DUF3945 domain-containing protein (Carboxylicivirga linearis): minibinder design rounds

Target, DUF3945 domain-containing protein: RMYIPDQFMGHTFTNEEKTALINDRNMGKVIELQDLSGKKDKYFIGVDSKTNEIIPLKQKNINLSDKIKGVGLSEEQKQTLMNGGKVNLQGMTGKNDKKFSATLQVDPAGRTIAFSDFKQAKKQQVKEENTETVKKGKGIKVG
Starting binder, 78 residues: MSEEEFLSPEDREVLRFLIELYETVDKAGERFRELAEELGAPKKVIYEVPQNPNQIETEIYNLYEDYKQYVKERRERQ

Folding the sequences together gives this model.
């Protein structure tokens, strides 16, 4: 059973933060924590899926590449990710050169960028275009 | 660290050791990152190597908190 303490490394969790850690295993933002040496730094916070331990990951230990799976990140997208937020990135190149989209977020417990909400685009539209939309630019026949 | 009524001299020494160990690991990780950057190491090395010390620091923090809990429980069993 997962228990989220009220305080961790000098930080008092809000109810929203506890809920995120319980439900998502990821607080979804970066906060300042104080370590045992008294040094303050910025951390992502997650929960390890096997041990239920709170995992603080230093922000400075994550490097974002300019591109992910062939798609460039804007400065706004980089800032969102580096602050623990989610970014939906479209047009990434997956297996067999197929395009897909996914939601990206730093995963503190995994110490990496996690992907979720995968969507893969198939060009079924090309087949439907040949049967329906060629005529007169209207394109839509009632199904 | 704040409850002197619970702490024998031996308990204080254990907690002090854990703090010193934490500081040593943290300094080593930072020193390694600095050196790797100066030597032009690949970004993977510069950014992934300090994550190992960060993981070790988390374990030391947990041991520190567990030891404080052990001392508290020991006192309550008197």
């Amino acid at each position: 059973r997962m228990y989220i303490p009220d305080q961790f490394m000098g930080h008092t969790f809000t109810n929203e933060e506890k809920t995120a850690l319980i439900n998502d295993r990821n607080m979804g933002k970066v906060i300042e924590l104080q370590d045992l040496s008294g040094k303050k730094d910025k951390y992502f916070i997650g929960v390890d899926s096997k041990t239920n331990e709170i995992i603080p990951l230093k922000q400075k230990n994550i490097n974002l590449s300019d591109k992910i799976k062939g798609v460039g990140l804007s400065e706004e997208q980089k800032q969102t990710l580096m602050n623990g937020g989610k970014v939906n990135l479209q047009g990434m190149t997956g297996k067999n050169d197929k395009k897909f989209s996914a939601t990206l977020q730093v995963d503190p417990a995994g110490r990496t960028i996690a992907f979720s909400d995968f969507k893969q685009a198939k060009k079924q539209q090309v087949k439907e275009e040949n049967t329906e939309t060629v005529k007169k630019g209207k394109g839509i026949k009632v199904g | 660290m704040s409850e002197e009524e619970f702490l024998s001299p031996e308990d204080r020494e254990v907690l002090r050791f854990l703090i010193e160990l934490y500081e040593t690991v943290d300094k080593a990780g930072e020193r390694f990152r600095e050196l790797a950057e100066e030597l032009g190491a690949p970004k993977k090395v510069i950014y992934e190597v300090p994550q190992n010390p960060n993981q070790i620091e988390t374990e030391i923090y947990n041991l520190y908190e567990d030891y404080k809990q052990y001392v508290k429980e020991r006192r309550e069993r008197q």

The effect of every mutation was read from the score a structure prediction model gave the interface, so structures and outcomes alike are computed, not measured.

Round 1. The first mutation put glutamine in place of Asp26, on the binder's helix 2. It underperformed the starting design in silico, which stayed the incumbent. Asp26 had formed salt bridges with the target's Lys39 and Lys58, although it also sat close to the target's Asp35, a like charge. Glutamine exchanged all of this for one hydrogen bond to Asp35. The likely reason is charge: a neutral side chain cannot pair with two lysines, and easing the repulsion from Asp35 did not make up for that.

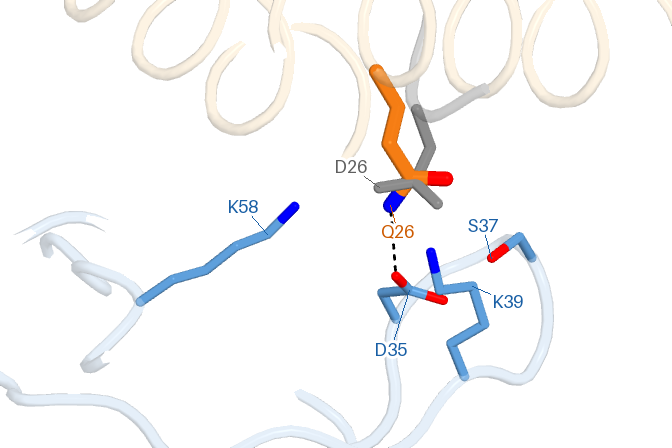
Glutamine in place of the binder's Asp26 (old side chain gray, new one orange), with the target's Asp35, Ser37, Lys39 and Lys58 in blue. Here and below, any dashes link polar atoms that lie close in one sampled model; the text counts only contacts that most of the models share.

Round 2. Next came arginine in place of Gln51, on helix 3. The modelled interaction got weaker, and the mutation was dropped. Gln51 had hydrogen-bonded to the backbone of the target's Asn61 and rested against Asn61 and Arg111. The new arginine held no lasting contact with the target. Elsewhere, binder Asn54 gained a hydrogen bond to the backbone of Pro56 and contact with Leu57, while Asp26 lost its salt bridge with Lys39 and Tyr61 lost its contact with Phe8. A second positive charge near the target's Arg111 was probably unwelcome.

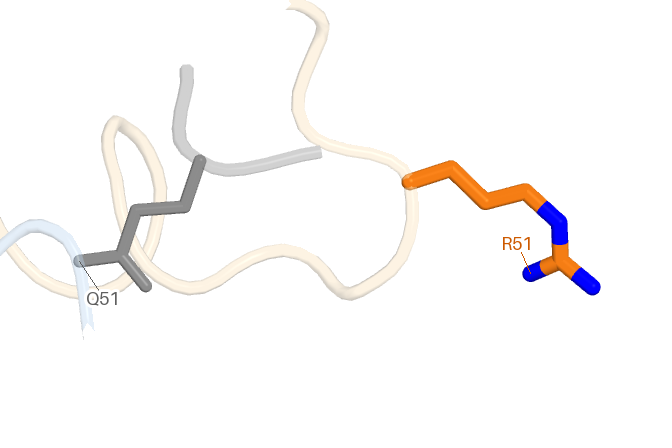
Arginine in place of the binder's Gln51, with the old binder laid onto the new pose; no target residue is close enough to be drawn.

Round 3. Phenylalanine in place of Glu30, on helix 2, was tried on the same incumbent. Predicted affinity fell sharply, and the incumbent stood. Glu30 had made a salt bridge with the target's Lys60. With phenylalanine the model could not place the binder with any confidence, so the new contacts cannot be read. What can be said is that phenylalanine has no charge to offer a lysine, which may be part of the reason.

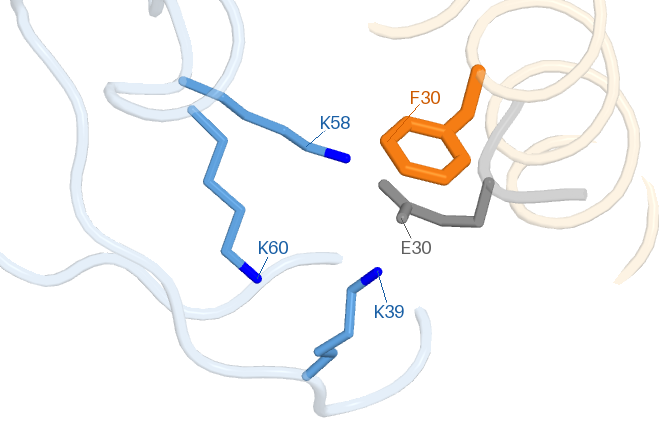
Phenylalanine in place of the binder's Glu30, with the target's Lys39, Lys58 and Lys60.

Round 4. Leucine in place of Pro53, on helix 3, was superior by the score and became part of the incumbent. Neither the proline nor the leucine had a steady contact with the target, so any benefit was indirect. Around it, binder Arg33 came to lie against Lys60, Lys43 against Asn63, and the backbone of Pro50 formed a hydrogen bond to Asn61. In exchange, Gln51 and Gln55 both lost their contact with Arg111. These shifts run in both directions and do not settle why the score improved.

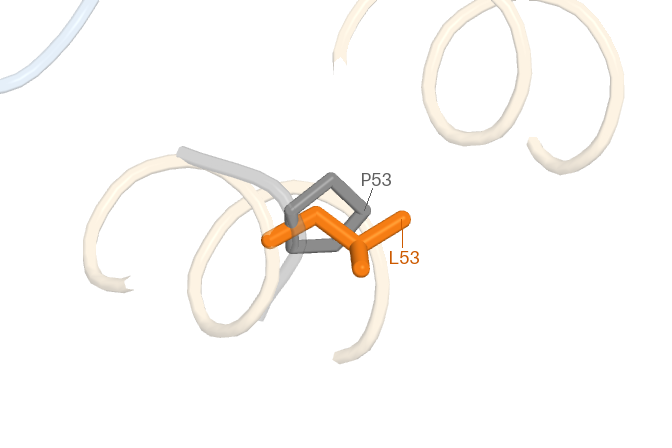
Leucine in place of the binder's Pro53; no target residue is close enough to be drawn.

Round 5. The mutation here was isoleucine in place of Tyr64, on helix 3. It was far inferior by the score, so the tyrosine stayed. Tyr64 had lain against the target's Leu36, and isoleucine only just reached that residue. Gln55 regained its contact with Arg111, but Lys43 lost Asn63, and Glu30 ended up near the like charge of Asp41. The smaller side chain, with no aromatic ring, presumably covered too little of Leu36.

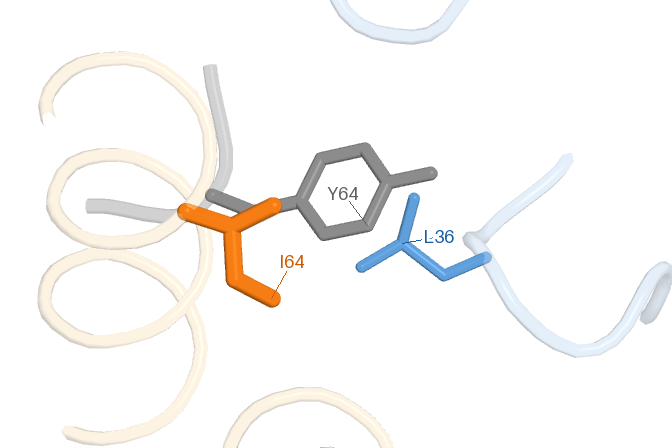
Isoleucine in place of the binder's Tyr64, with the target's Leu36.

Round 6. Glutamine in place of Asn54, on helix 3, made the modelled interaction stronger, and the design carrying it became the incumbent. Asn54 had hydrogen-bonded to the backbone of the target's Lys58 and rested against that residue. Glutamine kept both contacts and added a hydrogen bond to the backbone of Pro56, another to Asn61, and contact with Leu57. Binder Ile19 also gained contact with Leu36, while the backbone of Pro50 lost its hydrogen bond to Asn61. The simplest reading is size: the same amide group on a longer side chain reaches more of the target.

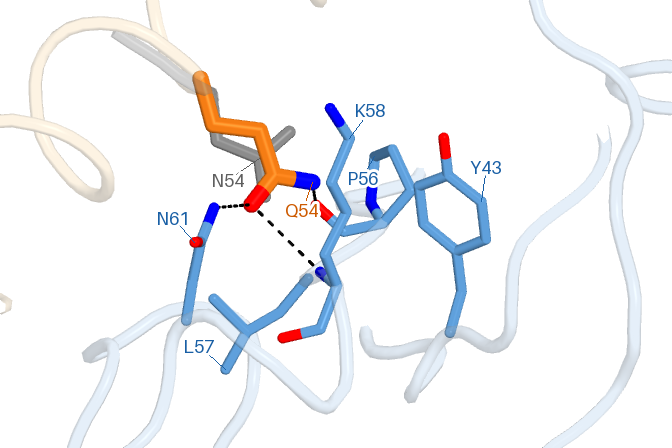
Glutamine in place of the binder's Asn54, with the target's Tyr43, Pro56, Leu57, Lys58 and Asn61.

Round 7. Serine in place of Gln55, on helix 3, left predicted affinity about where it was, and the incumbent was kept. Gln55 had hydrogen-bonded to the target's Arg111 and lain along it; the short serine hardly met it. Ile19 also lost its contact with Leu36. Since giving up these contacts cost nearly nothing, the Arg111 contact made from this position probably contributes little to the score.

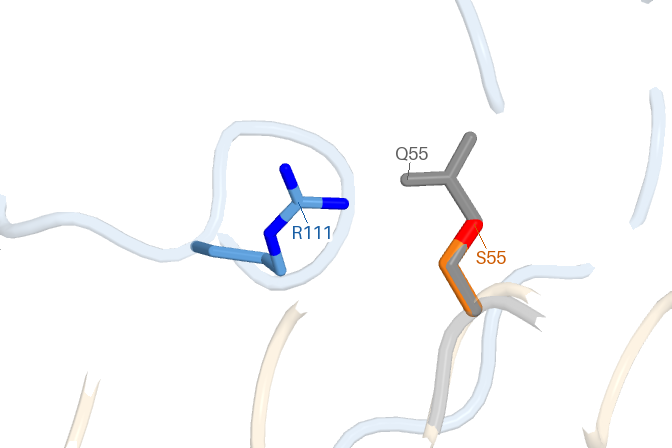
Serine in place of the binder's Gln55, with the target's Arg111.

Round 8. Methionine in place of Gln54 brought a return to the position changed in round 6. It underperformed the incumbent in silico and was not kept. All of glutamine's hydrogen bonds, to the backbone of Pro56 and Lys58 and to Asn61, were gone. Methionine still rested against Leu57 and Lys58 and added Tyr43, but binder Glu57 lost its salt bridge with Lys58. Methionine is of similar size but cannot hydrogen-bond as an amide does, which suggests that polarity matters here as well as reach.

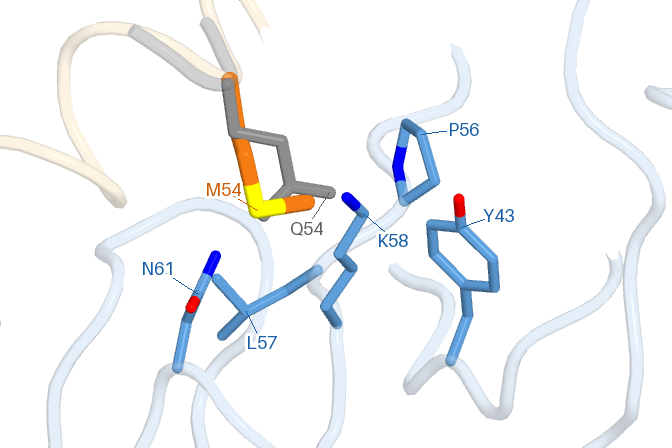
Methionine in place of the binder's Gln54, with the target's Tyr43, Pro56, Leu57, Lys58 and Asn61.

Round 9. Tryptophan in place of Thr58, on helix 3, scored level with the incumbent, which therefore stayed. Thr58 had touched only the target's Pro56. Tryptophan spread over Phe8, Met9, Glu53 and Pro56 and hydrogen-bonded to Glu53, and binder Asn62 also formed a hydrogen bond to Glu53. Meanwhile Tyr61 gained contact with Asp35 but lost Phe8 and its hydrogen bond to the backbone of Met9. The large ring seems to have taken over part of Tyr61's ground, so gains and losses may have cancelled.

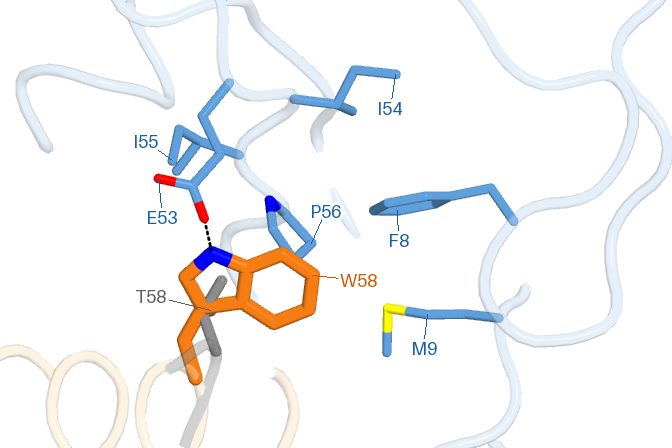
Tryptophan in place of the binder's Thr58, with the target's Phe8, Met9, Glu53, Ile54, Ile55 and Pro56.

Round 10. With leucine in place of Phe6, on helix 1, the prediction hardly moved, and the incumbent was unchanged. Neither side chain had a steady contact with the target, and no other contact shifted. One greasy residue replaced another away from the interface, so a flat result is unsurprising.

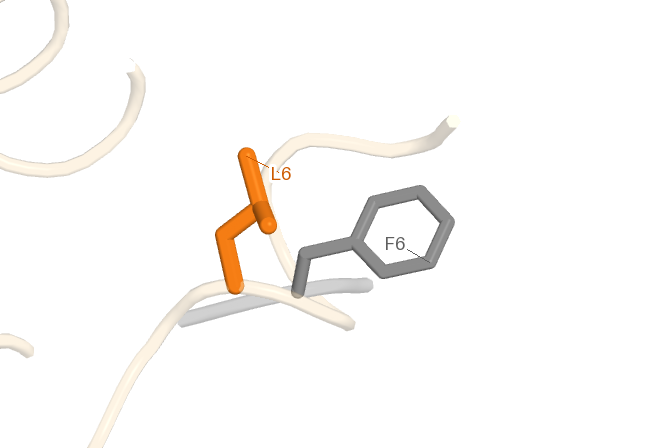
Leucine in place of the binder's Phe6; no target residue is close enough to be drawn.

Round 11. Leucine in place of Pro50, at helix 3, outperformed the incumbent in silico and replaced it. The contacts offer no explanation: proline had only grazed the target's Asn61, leucine did the same, and nothing else at the interface changed. As with Pro53, a proline gave way to leucine and the score rose without a new contact from the side chain itself.

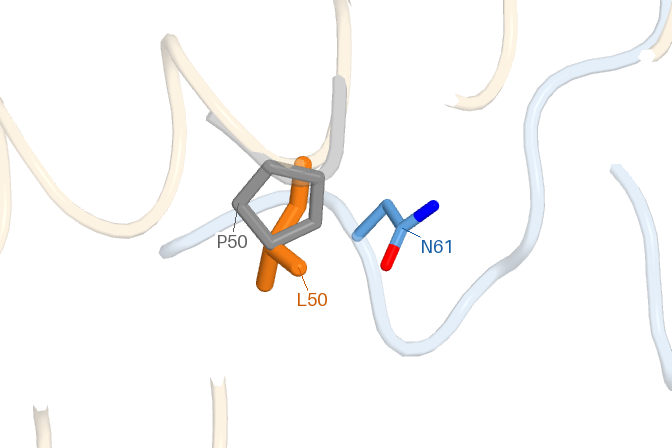
Leucine in place of the binder's Pro50, with the target's Asn61.

Round 12. Methionine in place of Gln54 was tried again, now with Leu50 in the background. Predicted affinity dropped steeply, and glutamine stayed. The hydrogen bonds to the backbone of Pro56 and Lys58 and to Asn61 disappeared once more, leaving methionine against Tyr43, Pro56 and Lys58. This time Glu57 kept its salt bridge with Lys58, so losing that bridge is not needed to explain the poor result. The missing polar group remains the likelier cause.

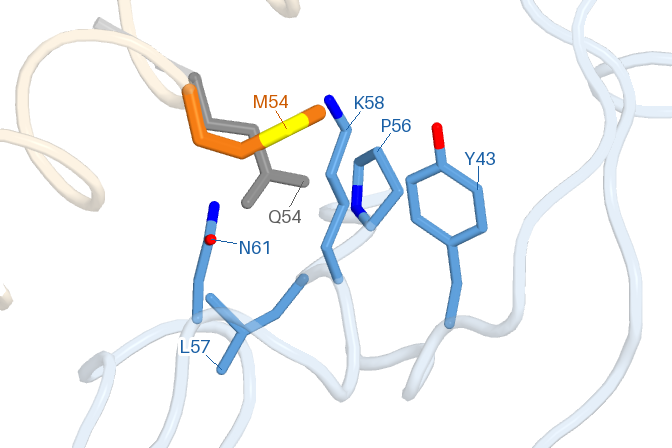
Methionine in place of the binder's Gln54 in the later background, with the target's Tyr43, Pro56, Leu57, Lys58 and Asn61.

Round 13. Tyrosine in place of Leu50 was much inferior by the score, and the leucine remained. Leu50 had only skimmed the target's Asn61, whereas tyrosine lay firmly against it. More contact therefore came with a much poorer prediction, and the listed contacts do not show why.

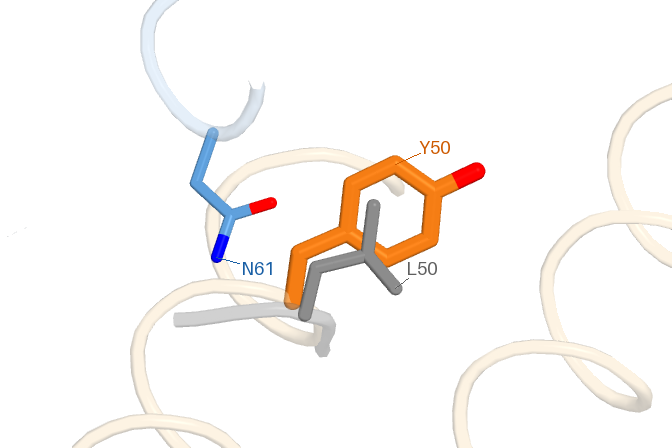
Tyrosine in place of the binder's Leu50, with the target's Asn61.

Round 14. Tyrosine in place of Glu57, on helix 3, weakened the modelled interaction severely and was set aside. Glu57 had held a salt bridge with the target's Lys58. Tyrosine stayed in touch with the same lysine, through a hydrogen bond and by resting against it, and Gln55 gained a hydrogen bond to Arg111. That was not enough, which suggests that a negative charge opposite Lys58 is worth more than an uncharged aromatic ring.

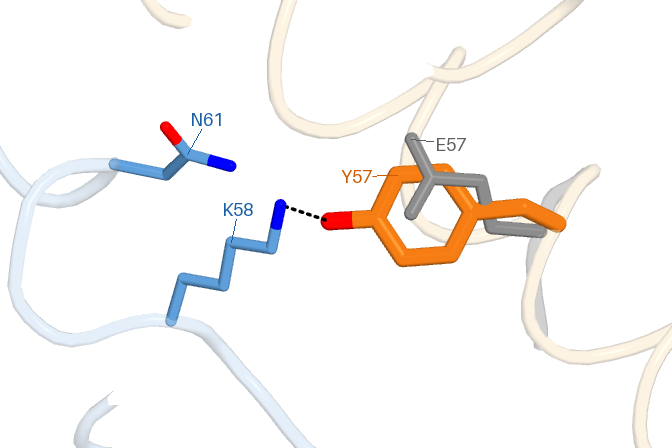
Tyrosine in place of the binder's Glu57, with the target's Lys58 and Asn61.

Round 15. Isoleucine in place of Leu18, on helix 2, made no real difference to predicted affinity, and the incumbent held. Leu18 had only brushed the target's Leu36, and isoleucine had no lasting contact at all. The two side chains are alike in size and greasiness, and there was little contact to lose.

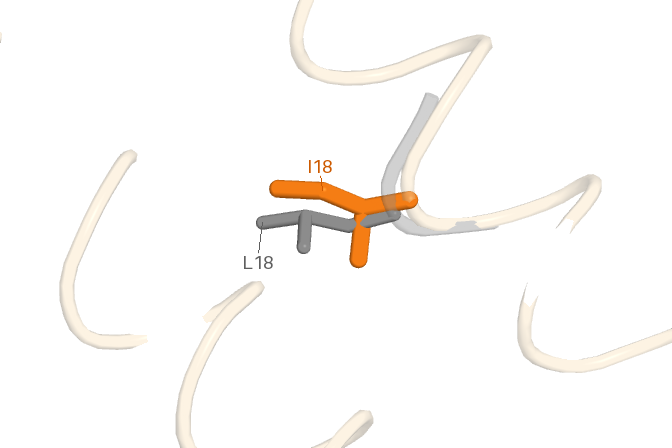
Isoleucine in place of the binder's Leu18; no target residue is close enough to be drawn.

Round 16. Leucine in place of Gln54 fell far short of the incumbent in silico. Like methionine, it touched Tyr43, Pro56 and Lys58 and made none of glutamine's hydrogen bonds. The neighbours suffered too: Arg33 lost its contact with Lys60, Tyr47 lost Ile62, and Gln51 lost its hydrogen bond to the backbone of Asn61. Glu30 gained a salt bridge with Lys39, without rescuing the score. A greasy side chain again appears to be a poor substitute for the amide.

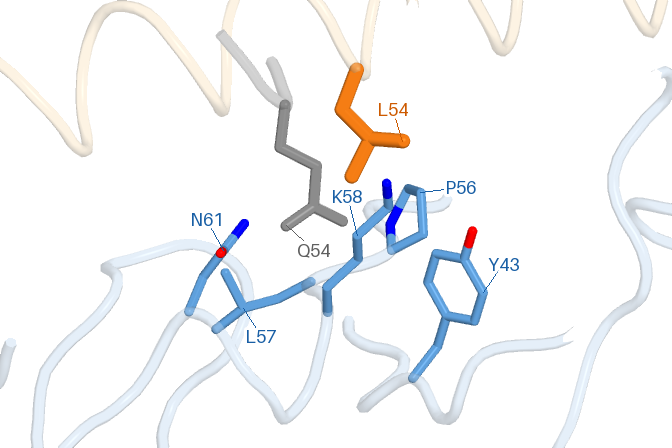
Leucine in place of the binder's Gln54, with the target's Tyr43, Pro56, Leu57, Lys58 and Asn61.

Round 17. Serine in place of Gln54 also lowered predicted affinity, plainly though less drastically than leucine had. Serine kept the hydrogen bond to the target's Asn61 but lost those to the backbone of Pro56 and Lys58, along with the contact with Leu57 and Lys58. It is polar but short, so reach is the probable shortfall. Glutamine stayed in the incumbent.

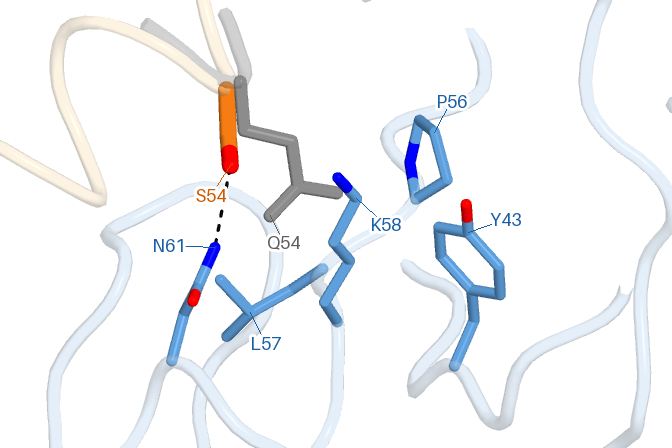
Serine in place of the binder's Gln54, with the target's Tyr43, Pro56, Leu57, Lys58 and Asn61.

Round 18. Glutamate in place of Gln55 came out even with the incumbent, which was retained. Both side chains rested against the target's Arg111. Glutamate carries the opposite charge to arginine, yet no salt bridge appeared in the model, which may be why nothing was gained.

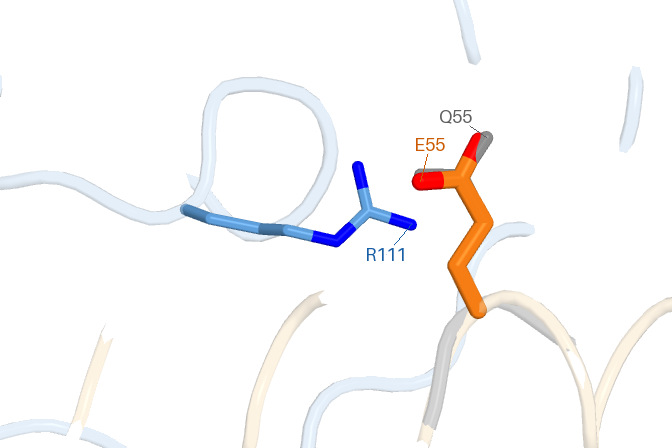
Glutamate in place of the binder's Gln55, with the target's Arg111.

The best design overall was the one reached in round 11, with leucine at 53, glutamine at 54 and leucine at 50. Its modelled interaction was far stronger than that of the starting design.

Final binder: MSEEEFLSPEDREVLRFLIELYETVDKAGERFRELAEELGAPKKVIYEVLQNLQQIETEIYNLYEDYKQYVKERRERQ

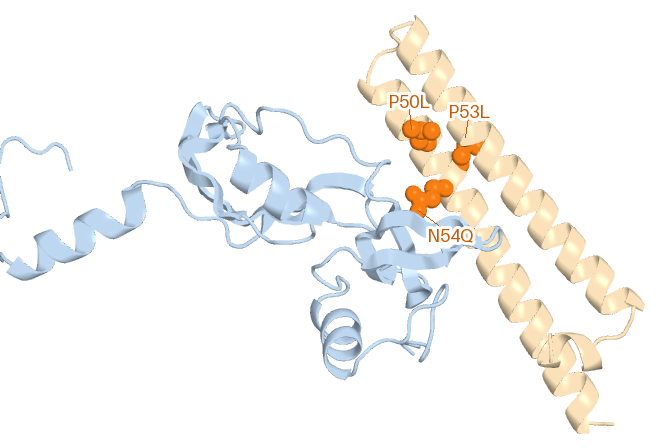
The whole final complex, with the target in pale blue, the binder in pale orange, and the side chains that differ from the start as orange spheres.

What this target wants from a binder

The predictions favor a binder that answers the target's lysines with negative charge. Asp26 faces Lys39 and Lys58, Glu57 faces Lys58, and Glu30 faces Lys60. Each did worse when replaced by an uncharged residue, though the evidence at 30 is thinner because its replacement gave no readable pose.

Position 54 calls for a side chain that is both long and polar. Glutamine reached the backbone of Pro56 and Lys58 as well as Asn61. Asparagine, serine, methionine and leucine all scored lower there, so short or greasy residues are best avoided. Nearby, Gln51 suits the backbone of Asn61, and an arginine beside the target's Arg111 is a poor choice.

On Leu36, the broad aromatic ring of Tyr64 is favored over isoleucine. Tyr22, Arg33, Tyr47 and Tyr61 also make contacts in the final model, but they were never varied, so their importance is untested.

Leucine is favored over proline at 50 and 53, for reasons the contacts leave open, and tyrosine at 50 is best avoided even though it touches more of the target. Positions 6, 18, 55 and 58 tolerated the changes tried, which makes them less promising places to seek a stronger predicted interaction with similar swaps. The wider lesson is that added contact alone did not predict a better score; matching charge, polarity and reach was the more dependable guide.